# Side-chain swaps in a nanobody against the MAGE domain of melanoma-associated antigen 11

## The starting design and how it sits

The starting design is a 120-residue nanobody (VHH) modelled against the MAGE domain of human melanoma-associated antigen 11. Every structure and outcome here is computed, and none is measured.

Target sequence: LHDKIIDLVHLLLRKYRVKGLITKAEMLGSVIKNYEDYFPEIFREASVCMQLLFGIDVKEVDPTSHSYVLVTSLNLSYDGIQCNEQSMPKSGLLIIVLGVIFMEGNCIPEEVMWEVLSIMGVYAGREHFLFGEPKRLLTQNWVQEKYLVYRQVPGTDPACYEFLWGPRAHAETSKMKVLEYIANANGRDPTSYPSLYEDA

Starting nanobody: DVQLVESGGGLVQPGGSLRLSCAASGFTGYPFLMGWFRQAPGKEREFIGSIGGYQGGTFYAVSEKGRFTISRDNSKNTLYLQMNSLRPEDTAVYYCAAPVLLRRSVRAYWGQGTLVTVSS

A model of the two together, with the target as the first chain:
Amino acid sequence: LHDKIIDLVHLLLRKYRVKGLITKAEMLGSVIKNYEDYFPEIFREASVCMQLLFGIDVKEVDPTSHSYVLVTSLNLSYDGIQCNEQSMPKSGLLIIVLGVIFMEGNCIPEEVMWEVLSIMGVYAGREHFLFGEPKRLLTQNWVQEKYLVYRQVPGTDPACYEFLWGPRAHAETSKMKVLEYIANANGRDPTSYPSLYEDA
Amino acid sequence: DVQLVESGGGLVQPGGSLRLSCAASGFTGYPFLMGWFRQAPGKEREFIGSIGGYQGGTFYAVSEKGRFTISRDNSKNTLYLQMNSLRPEDTAVYYCAAPVLLRRSVRAYWGQGTLVTVSS
């Protein structure tokens, strides 16, 4: 069963890269096969993985044919995919980072960011099997893409750095959209976080 | 009043199984992420795996070989680590962790840990 979830995630990632639709019939015929009775659970788990790990929403567009599209969460215009086929979408981690910055008060010390990300096994000095080199990703790639600002905290010696939302993050999403993403991932309404909701 | 309390540790023989629990209390909702870690004597703390969201996607450290399973009971606000086929190398203090928003600061909050000893 878990192997079928992984197989379905790989199929969905392939469809995402070619910007194709996928149908329930295709999913059943390609990867699920002898597990048709388990389809609702397998599809639900795979869809959660797509959202949480890769920042990709699986949306039904035609209920009669059970057709689905694969779109970036929060309608972001960058997903981190390189030209090679082994590059994985990185929008899920980016949205978490943006959410953590928002929770900290719109600016977060670098050390605190790495402390929080360590809860999901993401470390500055350690290669990650999905995200590559996380320090480069956050401090260079996402800064170059204008999703983050990485800057020295004034008056610190030795120099300490902090992260903020970059102009592209502000242009493409909002605090409310990020809060809704986090709350939905937790199975809760955004109003369950009243201080954050009021800031949004 | 945030608390993470691990339990279920103890002495077990090689090949045995244990189920660890992490009871979470004092959070304003379900934490959006929870993780399991362990620290063997004289070694650095090691990530085992994590579970995210209410619907619960799990992911594990690459070094895990399917012997450990993470699950969550949202009705009891409790995280579980099922450990099977235990080996002496699994002897460690096991911790759970979650992000906490305290007075406009997000911090990683850690439980006190529960000791697992695998010994013949």
């Amino acid at each position: 069963l878990h192997d079928k979830i992984i197989d379905l995630v790989h199929l969905l990632l392939r469809k995402y890269r070619v910007k194709g639709l996928i149908t329930k019939a295709e999913m059943l015929g390609s990867v699920i096969k002898n597990y048709e009775d388990y389809f609702p659970e397998i599809f639900r788990e795979a869809s959660v993985c797509m959202q949480l790990l890769f920042g990709i929403d699986v949306k039904e567009v035609d209920p009669t044919s059970h057709s689905y599209v694969l779109v970036t969460s929060l309608n972001l215009s960058y997903d981190g995919i390189q030209c090679n086929e082994q590059s994985m979408p990185k929008s899920g981690l980016l949205i978490i980072v943006l959410g953590v910055i928002f929770m900290e008060g719109n600016c977060i010390p670098e050390e605190v960011m790495w402390e929080v990300l360590s809860i999901m096994g993401v470390y500055a000095g350690r290669e990650h099997f999905l995200f590559g080199e996380p320090k480069r990703l956050l401090t260079q790639n996402w800064v170059q893409e204008k999703y983050l600002v990485y800057r020295q905290v004034p008056g610190t010696d030795p120099a300490c750095y902090e992260f903020l939302w970059g102009p592209r993050a502000h242009a493409e999403t909002s605090k409310m959209k990020v809060l809704e993403y986090i709350a939905n991932a937790n199975g809760r309404d955004p109003t369950s976080y009243p201080s954050l909701y009021e800031d949004a | 009043d945030v608390q993470l309390v691990e339990s279920g540790g103890g002495l077990v023989q090689p090949g045995g199984s244990l189920r660890l629990s992490c009871a979470a209390s004092g959070f304003t909702g379900y934490p959006f992420l929870m993780g399991w870690f362990r620290q063997a004597p004289g070694k650095e703390r090691e990530f085992i795996g994590s579970i995210g969201g209410y619907q619960g996607g799990t992911f594990y450290a690459v070094s895990e070989k399917g012997r450990f399973t993470i699950s969550r009971d949202n009705s009891k606000n409790t995280l579980y680590l099922q450990m099977n086929s235990l080996r002496p190398e699994d002897t460690a203090v096991y911790y759970c962790a979650a992000p906490v928003l305290l007075r406009r600061s997000v911090r990683a909050y850690w439980g006190q840990g529960t000791l697992v000893t695998v010994s013949s």

Numbering runs sequentially along each chain and follows no antibody scheme. Target residues are introduced as such, and all others belong to the nanobody.

All three binding loops (CDR1, CDR2 and CDR3) and part of the framework meet a largely helical surface. L33, F37, P99 and A108 surround target I119, while L33 and F47 cover target M120. F32, L101 and V106 form a second hydrophobic cluster around target M103. Further out, Y30 lies against target R188, F59 against target L53 and V62 against target F129.

Most hydrogen bonds come from the nanobody's main chain, which links F32 to target N186, Y54 to target A185, V106 to target E104 and A108 to target E115. S105 also bonds to target E104.

## The loops facing target M103, I119 and N186

The predicted effect of G35V/A97I is reduced target engagement relative to the starting design. G35 and A97 each graze target I119, whereas the mutant has no reliable placement. Two branched side chains may overfill a space that I119 already occupies, although neither swap is tested alone. The starting design is retained.

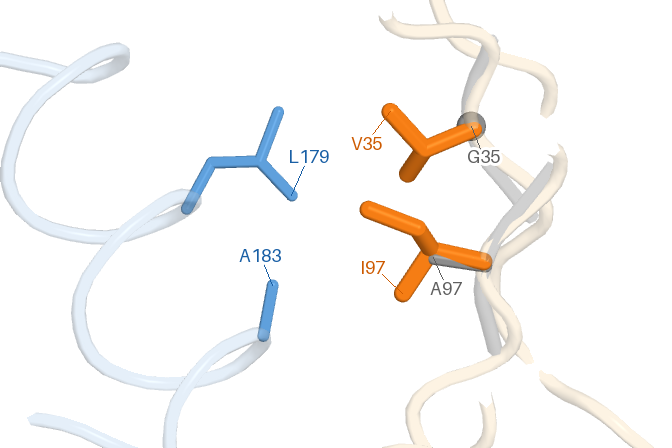
G35V/A97I with target L179 and A183, the old binder overlaid on the new pose; in the close-ups, old side chains are gray, new ones orange and target residues blue. Only one of the repeated predictions is pictured each time, with dashes for its possible hydrogen bonds; some don't hold up in repeat predictions, and the text doesn't count them.

Y54G/R104G leaves predicted binding essentially unchanged and is not adopted. Y54 loses its packing against target N186 and G187, and the glycine's main-chain hydrogen bond goes to target N186 instead of A185. Position 104 only skims target M103 and E104 before and after. Elsewhere, Y30 and R45 gain backbone bonds to target R188 and R126, respectively, and F37 reaches target S118, but L101 leaves target M103 and L196. These gains and losses plausibly cancel.

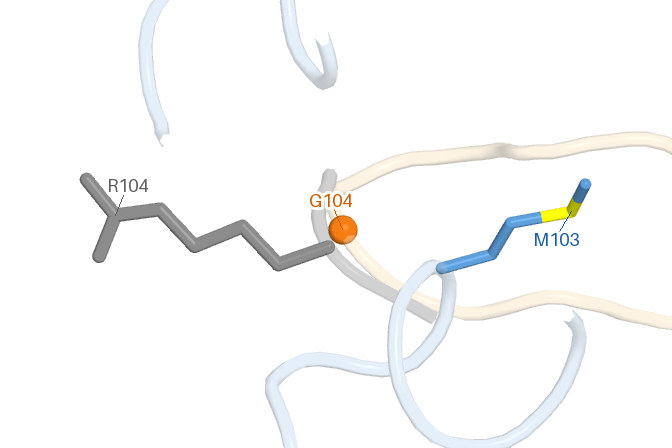
R104G beside target M103.

With P31I/F32L in place, predicted binding is far weaker than for the starting design. P31 has only marginal contact with target N186, but F32 bonds to that residue and rests against target M103 and I182. The mutant cannot be positioned with confidence. Leucine may fill the hydrophobic site less well than the ring, and removing proline may loosen CDR1.

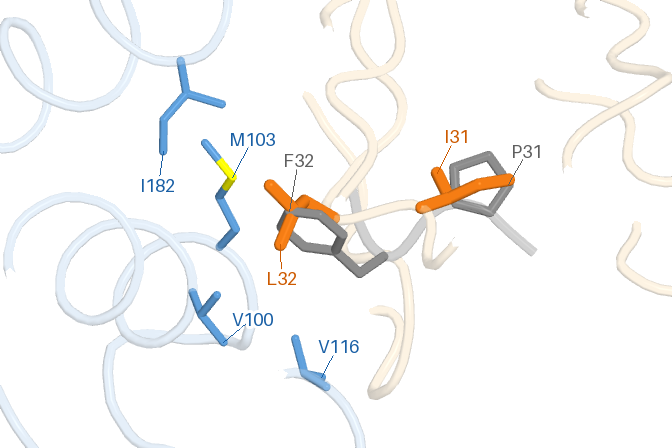
P31I/F32L with target V100, M103, V116 and I182, the old binder overlaid on the new pose.

The computed effect of G53Y/Y54I is a large loss of engagement. Originally G53 lies just within reach of target A185 and N186, and Y54 lies along target A185 to G187. No dependable pose remains. Since position 54 has already accepted glycine, crowding by the new ring at 53 is a reasonable suspect, but the isoleucine may contribute.

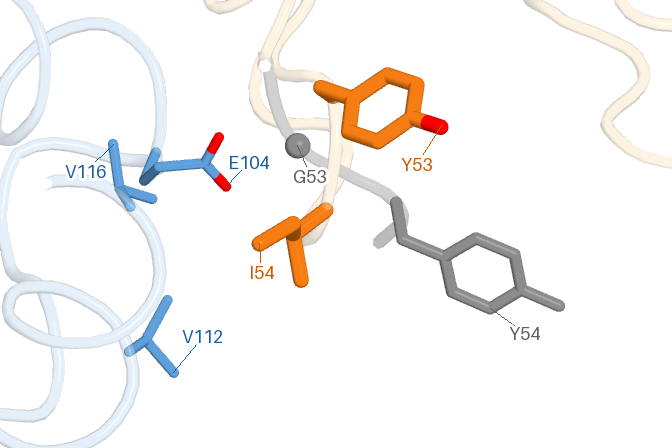
G53Y/Y54I with target E104, V112 and V116, the old binder overlaid on the new pose.

F32N/S105Y severely hurts predicted binding. It puts a polar amide where F32 meets target M103 and I182, and a bulky ring where S105 bonds to target E104. Either change could account for the mutant's uncertain placement.

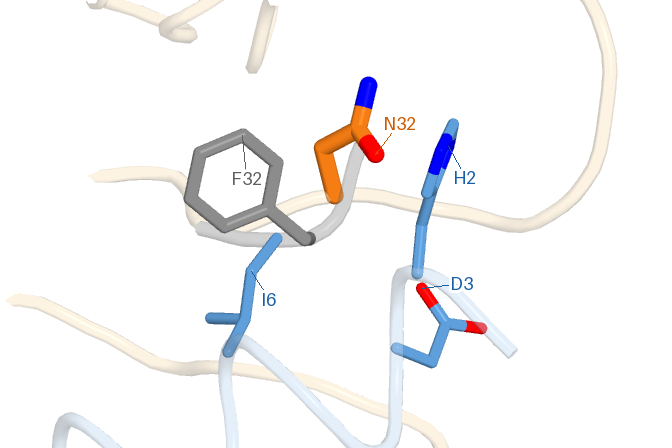
F32N with target H2, D3 and I6, the old binder overlaid on the new pose.

With L101M in place, modelled binding is about the same as for the starting design, which is kept. Leucine contacts target M103 and L196, whereas methionine holds only the first. The pose shifts, bringing Y30 against target M103 and A183 and giving P31 a backbone bond to target N186. A flexible hydrophobic side chain appears to be an adequate substitute here.

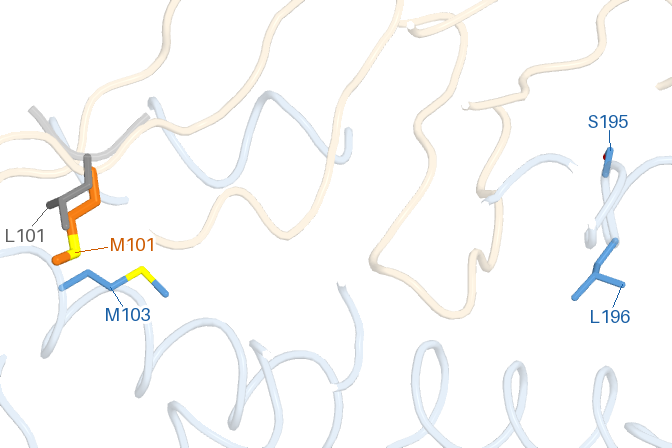
L101M with target M103, S195 and L196.

The predicted effect of G35D/Q55E is sharply reduced engagement. G35 borders target I119, and Q55 brushes target R44, E45, V48 and A185, but the mutant finds no well-defined position. One new carboxylate may be costly to bury beside a hydrocarbon side chain, and the other may be repelled by target E45.

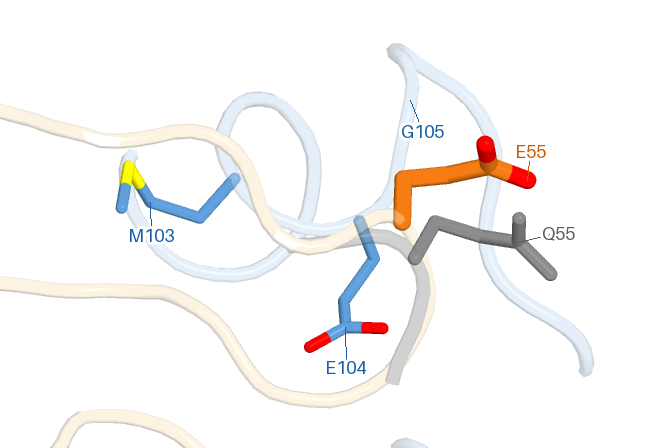
Q55E with target M103, E104 and G105, the old binder overlaid on the new pose.

A98Y alone greatly weakens computed binding. Alanine makes only glancing contact with target I119, yet with tyrosine the complex has no trustworthy pose. So small a contact does not explain the loss, and the ring may instead disturb the base of CDR3.

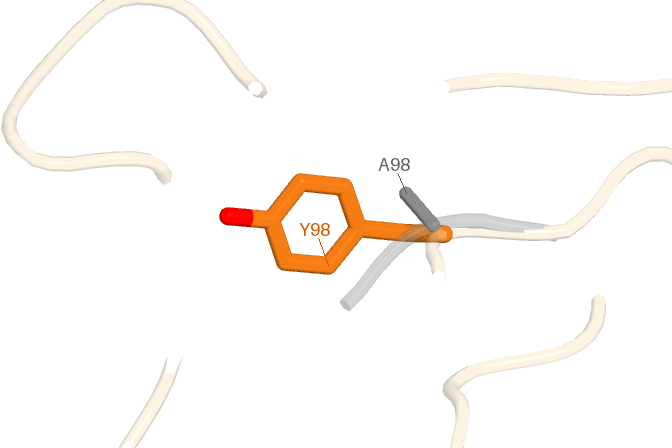
A98Y, the old binder overlaid on the new pose, with no target residue near enough to draw.

With F32P/S105K in place, binding is expected to be far weaker than for the starting design. Proline removes the ring that meets target M103 and I182 and constrains the backbone that bonds to target N186. Lysine might seem a good replacement for serine opposite target E104, but the pair gives no reliable pose in which to judge it.

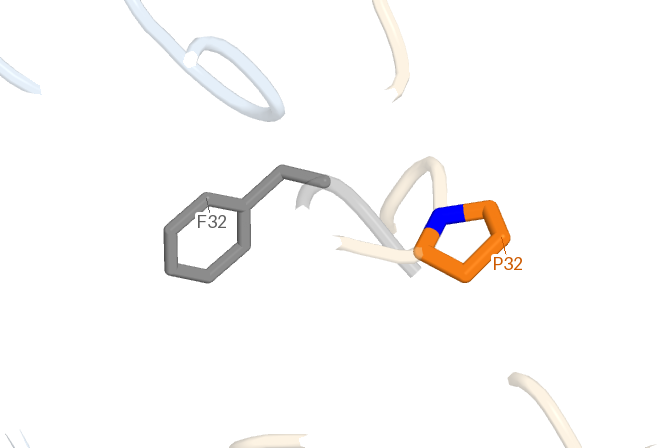
F32P, the old binder overlaid on the new pose, with no target residue in drawing range.

The modelled effect of A98V/L101F is another large drop in engagement. The swaps enlarge A98, at the edge of target I119, and L101, which sits on target M103 and L196. The resulting placement is uncertain. Together with A98Y, this suggests that position 98 has little spare room, although the phenylalanine may also fit poorly.

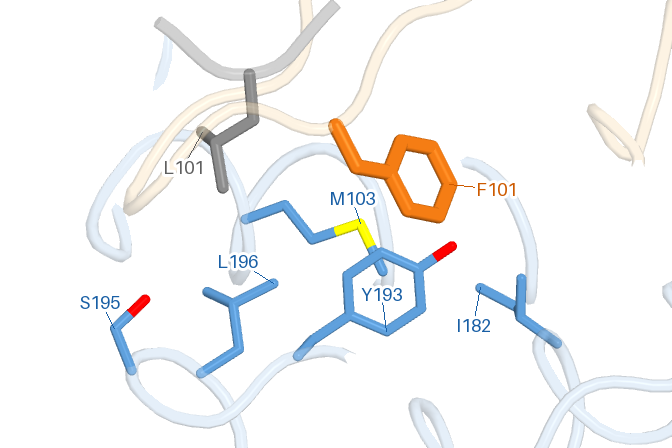
L101F with target M103, I182, Y193, S195 and L196.

## CDR2 and the surface around target A185

Y54N/R107H probably hurts predicted binding, so the starting design stands. Asparagine keeps the main-chain bond to target A185 and the packing against target N186, but loses target G187. R107 loosely approaches target V112, E115 and V116, while histidine makes no lasting contact. Losing a positive charge near a glutamate may matter. The contacts are inconclusive, however, since Y30, S50 and Q55 gain packing against target N186, M120 and R44, respectively.

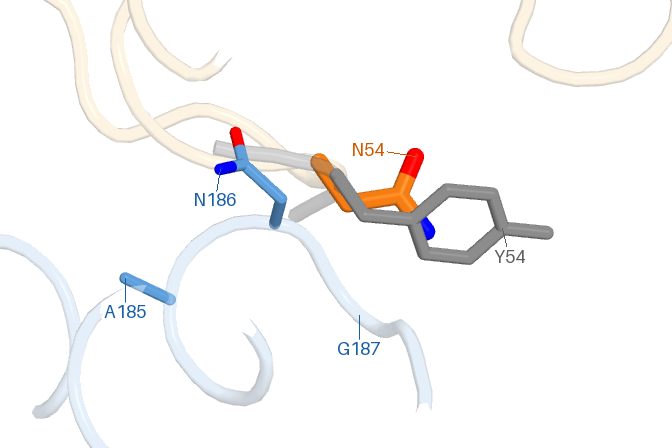
Y54N with target A185, N186 and G187.

With G53V in place, predicted binding is comparable to that of the starting design, and the swap is not kept. Valine turns glycine's faint contact with target A185 and N186 into packing. Y30 also gains target N186, F37 gains target S118 and Y54 gains target V48. Position 53 can evidently take a modest side chain, but added contacts need not improve a design.

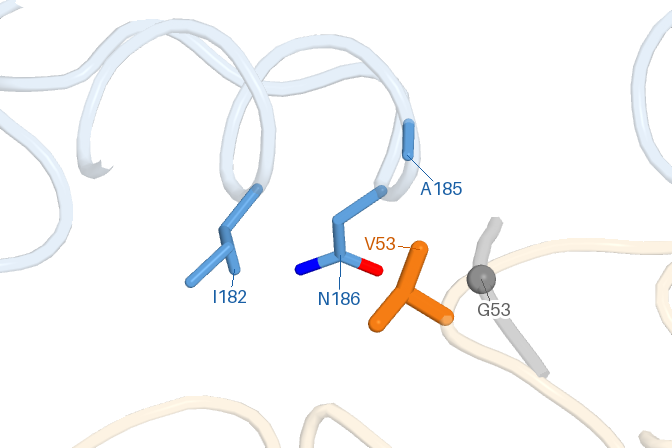
G53V with target I182, A185 and N186.

The predicted effect of Q55N is improved engagement, and this mutant becomes the best design so far. Glutamine only skirts target R44, E45, V48 and A185, whereas asparagine, one methylene shorter, settles against target Q51 and L52. Y54 now reaches target I96, S50 meets target M120, and framework R72 hydrogen-bonds to target N186. Because the amide is preserved, the benefit probably comes from a shorter side chain letting CDR2 seat differently.

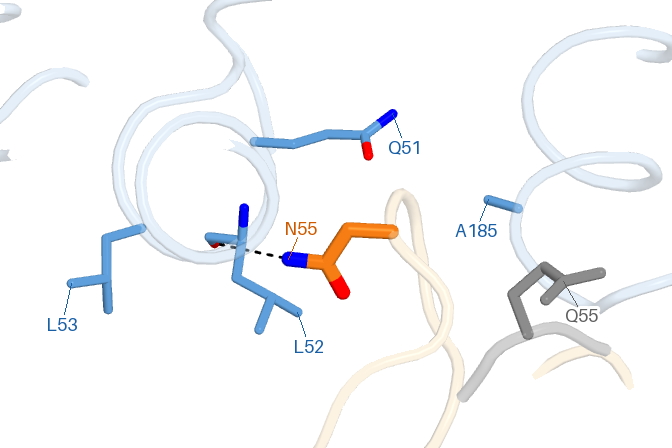
Q55N with target Q51, L52, L53 and A185, the old binder overlaid on the new pose.

## The hydrophobic patches and their rim

F32S/G53Y, made on the Q55N design, strongly impairs predicted binding. In that design F32 lies on target M103 and I182, and the G53 backbone bonds to target N186. The mutant has no dependable placement. Serine may leave the hydrophobic site unfilled while tyrosine crowds CDR2, but the two effects cannot be separated.

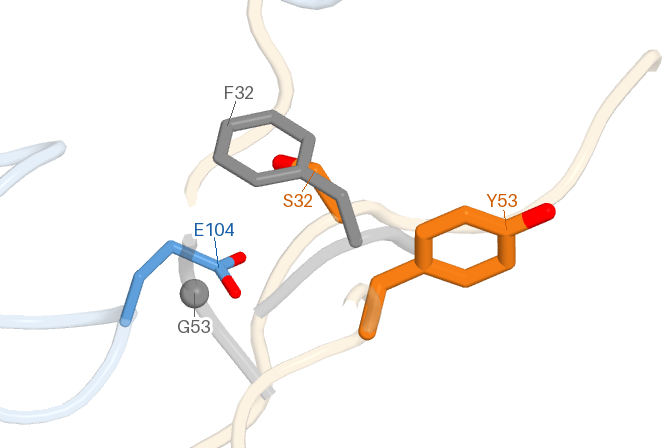
F32S/G53Y with target E104, the old binder overlaid on the new pose.

With G57V/V106F in place, computed binding is far weaker than for the Q55N design. G57 has no persistent partner, but V106 fits against target E104 and V116 and bonds to the glutamate through its backbone. The mutant's pose is unreliable. Phenylalanine may be too large to preserve that close approach, or valine at 57 may restrict the turn of CDR2.

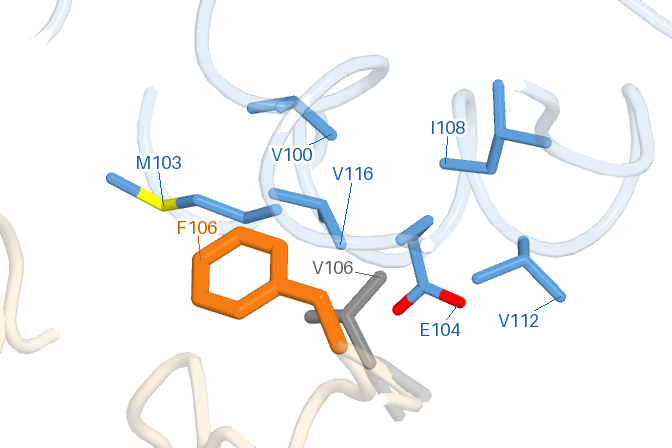
V106F with target V100, M103, E104, I108, V112 and V116.

The modelled effect of G29D/Y54N is improved engagement, and both swaps join Q55N in the best design so far. G29 merely grazes target S192. Aspartate lies against target Y193 and S195 and hydrogen-bonds to both the backbone and side chain of that serine, donors well suited to a carboxylate. Y30 also gains target Y193, G52 a backbone bond to target N186, and R104 contact with target D199.

Position 54, meanwhile, gives up a hydrogen bond to target L52 and packing against target L52, G92, I95, I96 and Y181, leaving asparagine only lightly touching target A185 to G187. S50 loses target M120, and N55 loses target L52. The new CDR1 contacts plausibly outweigh these losses, though no mutant isolates G29D.

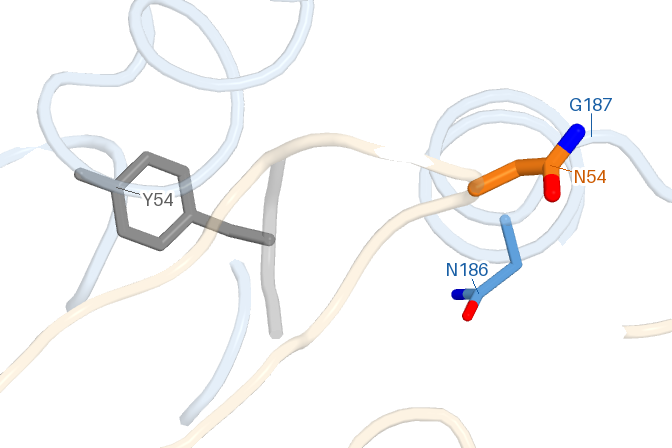
Y54N with target N186 and G187, the old binder overlaid on the new pose.

L33I/N54S helps predicted binding further and is carried forward. Isoleucine covers target I119 and M120 as leucine does, while serine gives up asparagine's faint contacts with target A185 to G187. S50 regains target M120 and L101 reaches target S195, but R72 loses its bond to target N186 and R104 its packing against target D199. The contacts do not clearly explain the gain. Different branching at 33 may fit the hydrophobic patch better, or a smaller residue at 54 may ease the seating of CDR2.

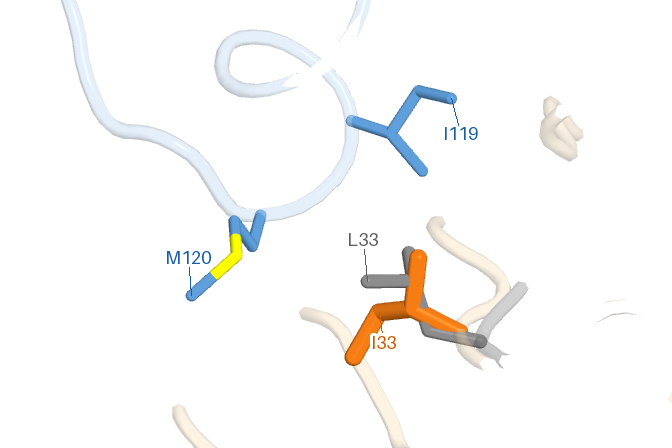
L33I with target I119 and M120.

With A98Y added to this design, predicted binding is weaker, and the swap is not kept. This time a pose is retained, but tyrosine touches target I119 as lightly as alanine does. T28 gains target P194, and S54 and R72 bond to target N186. However, D29 loses its packing against target S195, and Y30 loses both its packing against target N186 and its main-chain bond to target S192. The cost seems indirect, with bulk at the base of CDR3 unsettling CDR1.

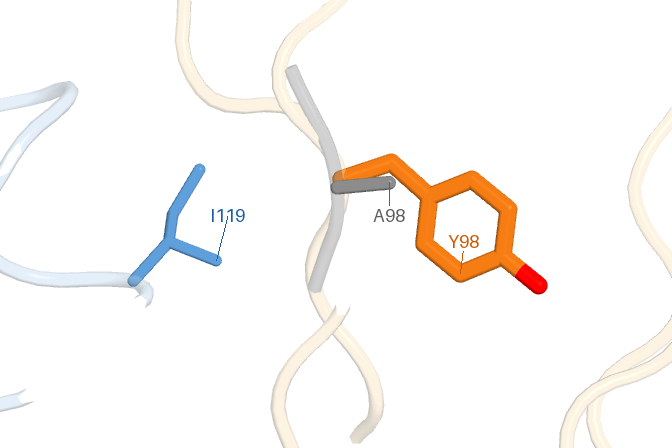
A98Y beside target I119.

## The resulting interface

The best design overall is G29D/L33I/Y54S/Q55N. It is predicted to bind far better than the starting design, and its interface is modelled with confidence.

Final nanobody: DVQLVESGGGLVQPGGSLRLSCAASGFTDYPFIMGWFRQAPGKEREFIGSIGGSNGGTFYAVSEKGRFTISRDNSKNTLYLQMNSLRPEDTAVYYCAAPVLLRRSVRAYWGQGTLVTVSS

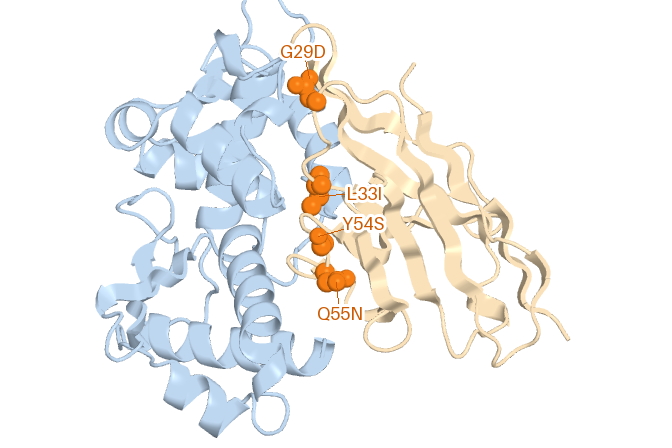
The whole final complex, with the target pale blue, the nanobody pale orange and the side chains of G29D/L33I/Y54S/Q55N as orange spheres.

## What this target wants from a binder

The predictions favor close hydrophobic cover of two patches. I33, F37, A97, P99 and A108 enclose target I119, with I33, F47 and S50 on target M120. F32, L101 and V106 gather around target M103, and F32 also reaches target I96, V100 and I182. The supported choices are an aromatic ring at 32, a branched aliphatic residue at 33, leucine or methionine at 101 and a compact valine at 106. Every mutant that replaces F32 fares far worse, although each carries a second swap.

Around these patches, the predictions favor matched polar groups. D29 bonds to target S195, and Y30 makes backbone bonds with target S192 and Y193. R104 and R107 form salt bridges with target D199 and E104, respectively, although an early mutant lacking R104 fares about as well as its parent. Backbone bonds from F32, G56, V106 and A108 to target N186, E45, E104 and E115 suggest that loop shape also needs preserving. In CDR2, asparagine is preferred to glutamine at 55, the only gain traced to a single swap, and position 54 can be small and polar.

The predictions argue against bulk where the nanobody has small residues. The evidence is clearest at 98, where tyrosine alone is harmful in two backgrounds. Paired swaps also caution against valine or aspartate at 35, isoleucine at 97, tyrosine or lysine at 105, and aromatic rings at 53, 101 and 106, although valine is tolerated at 53. A small residue with little target contact is not necessarily sitting beside free space.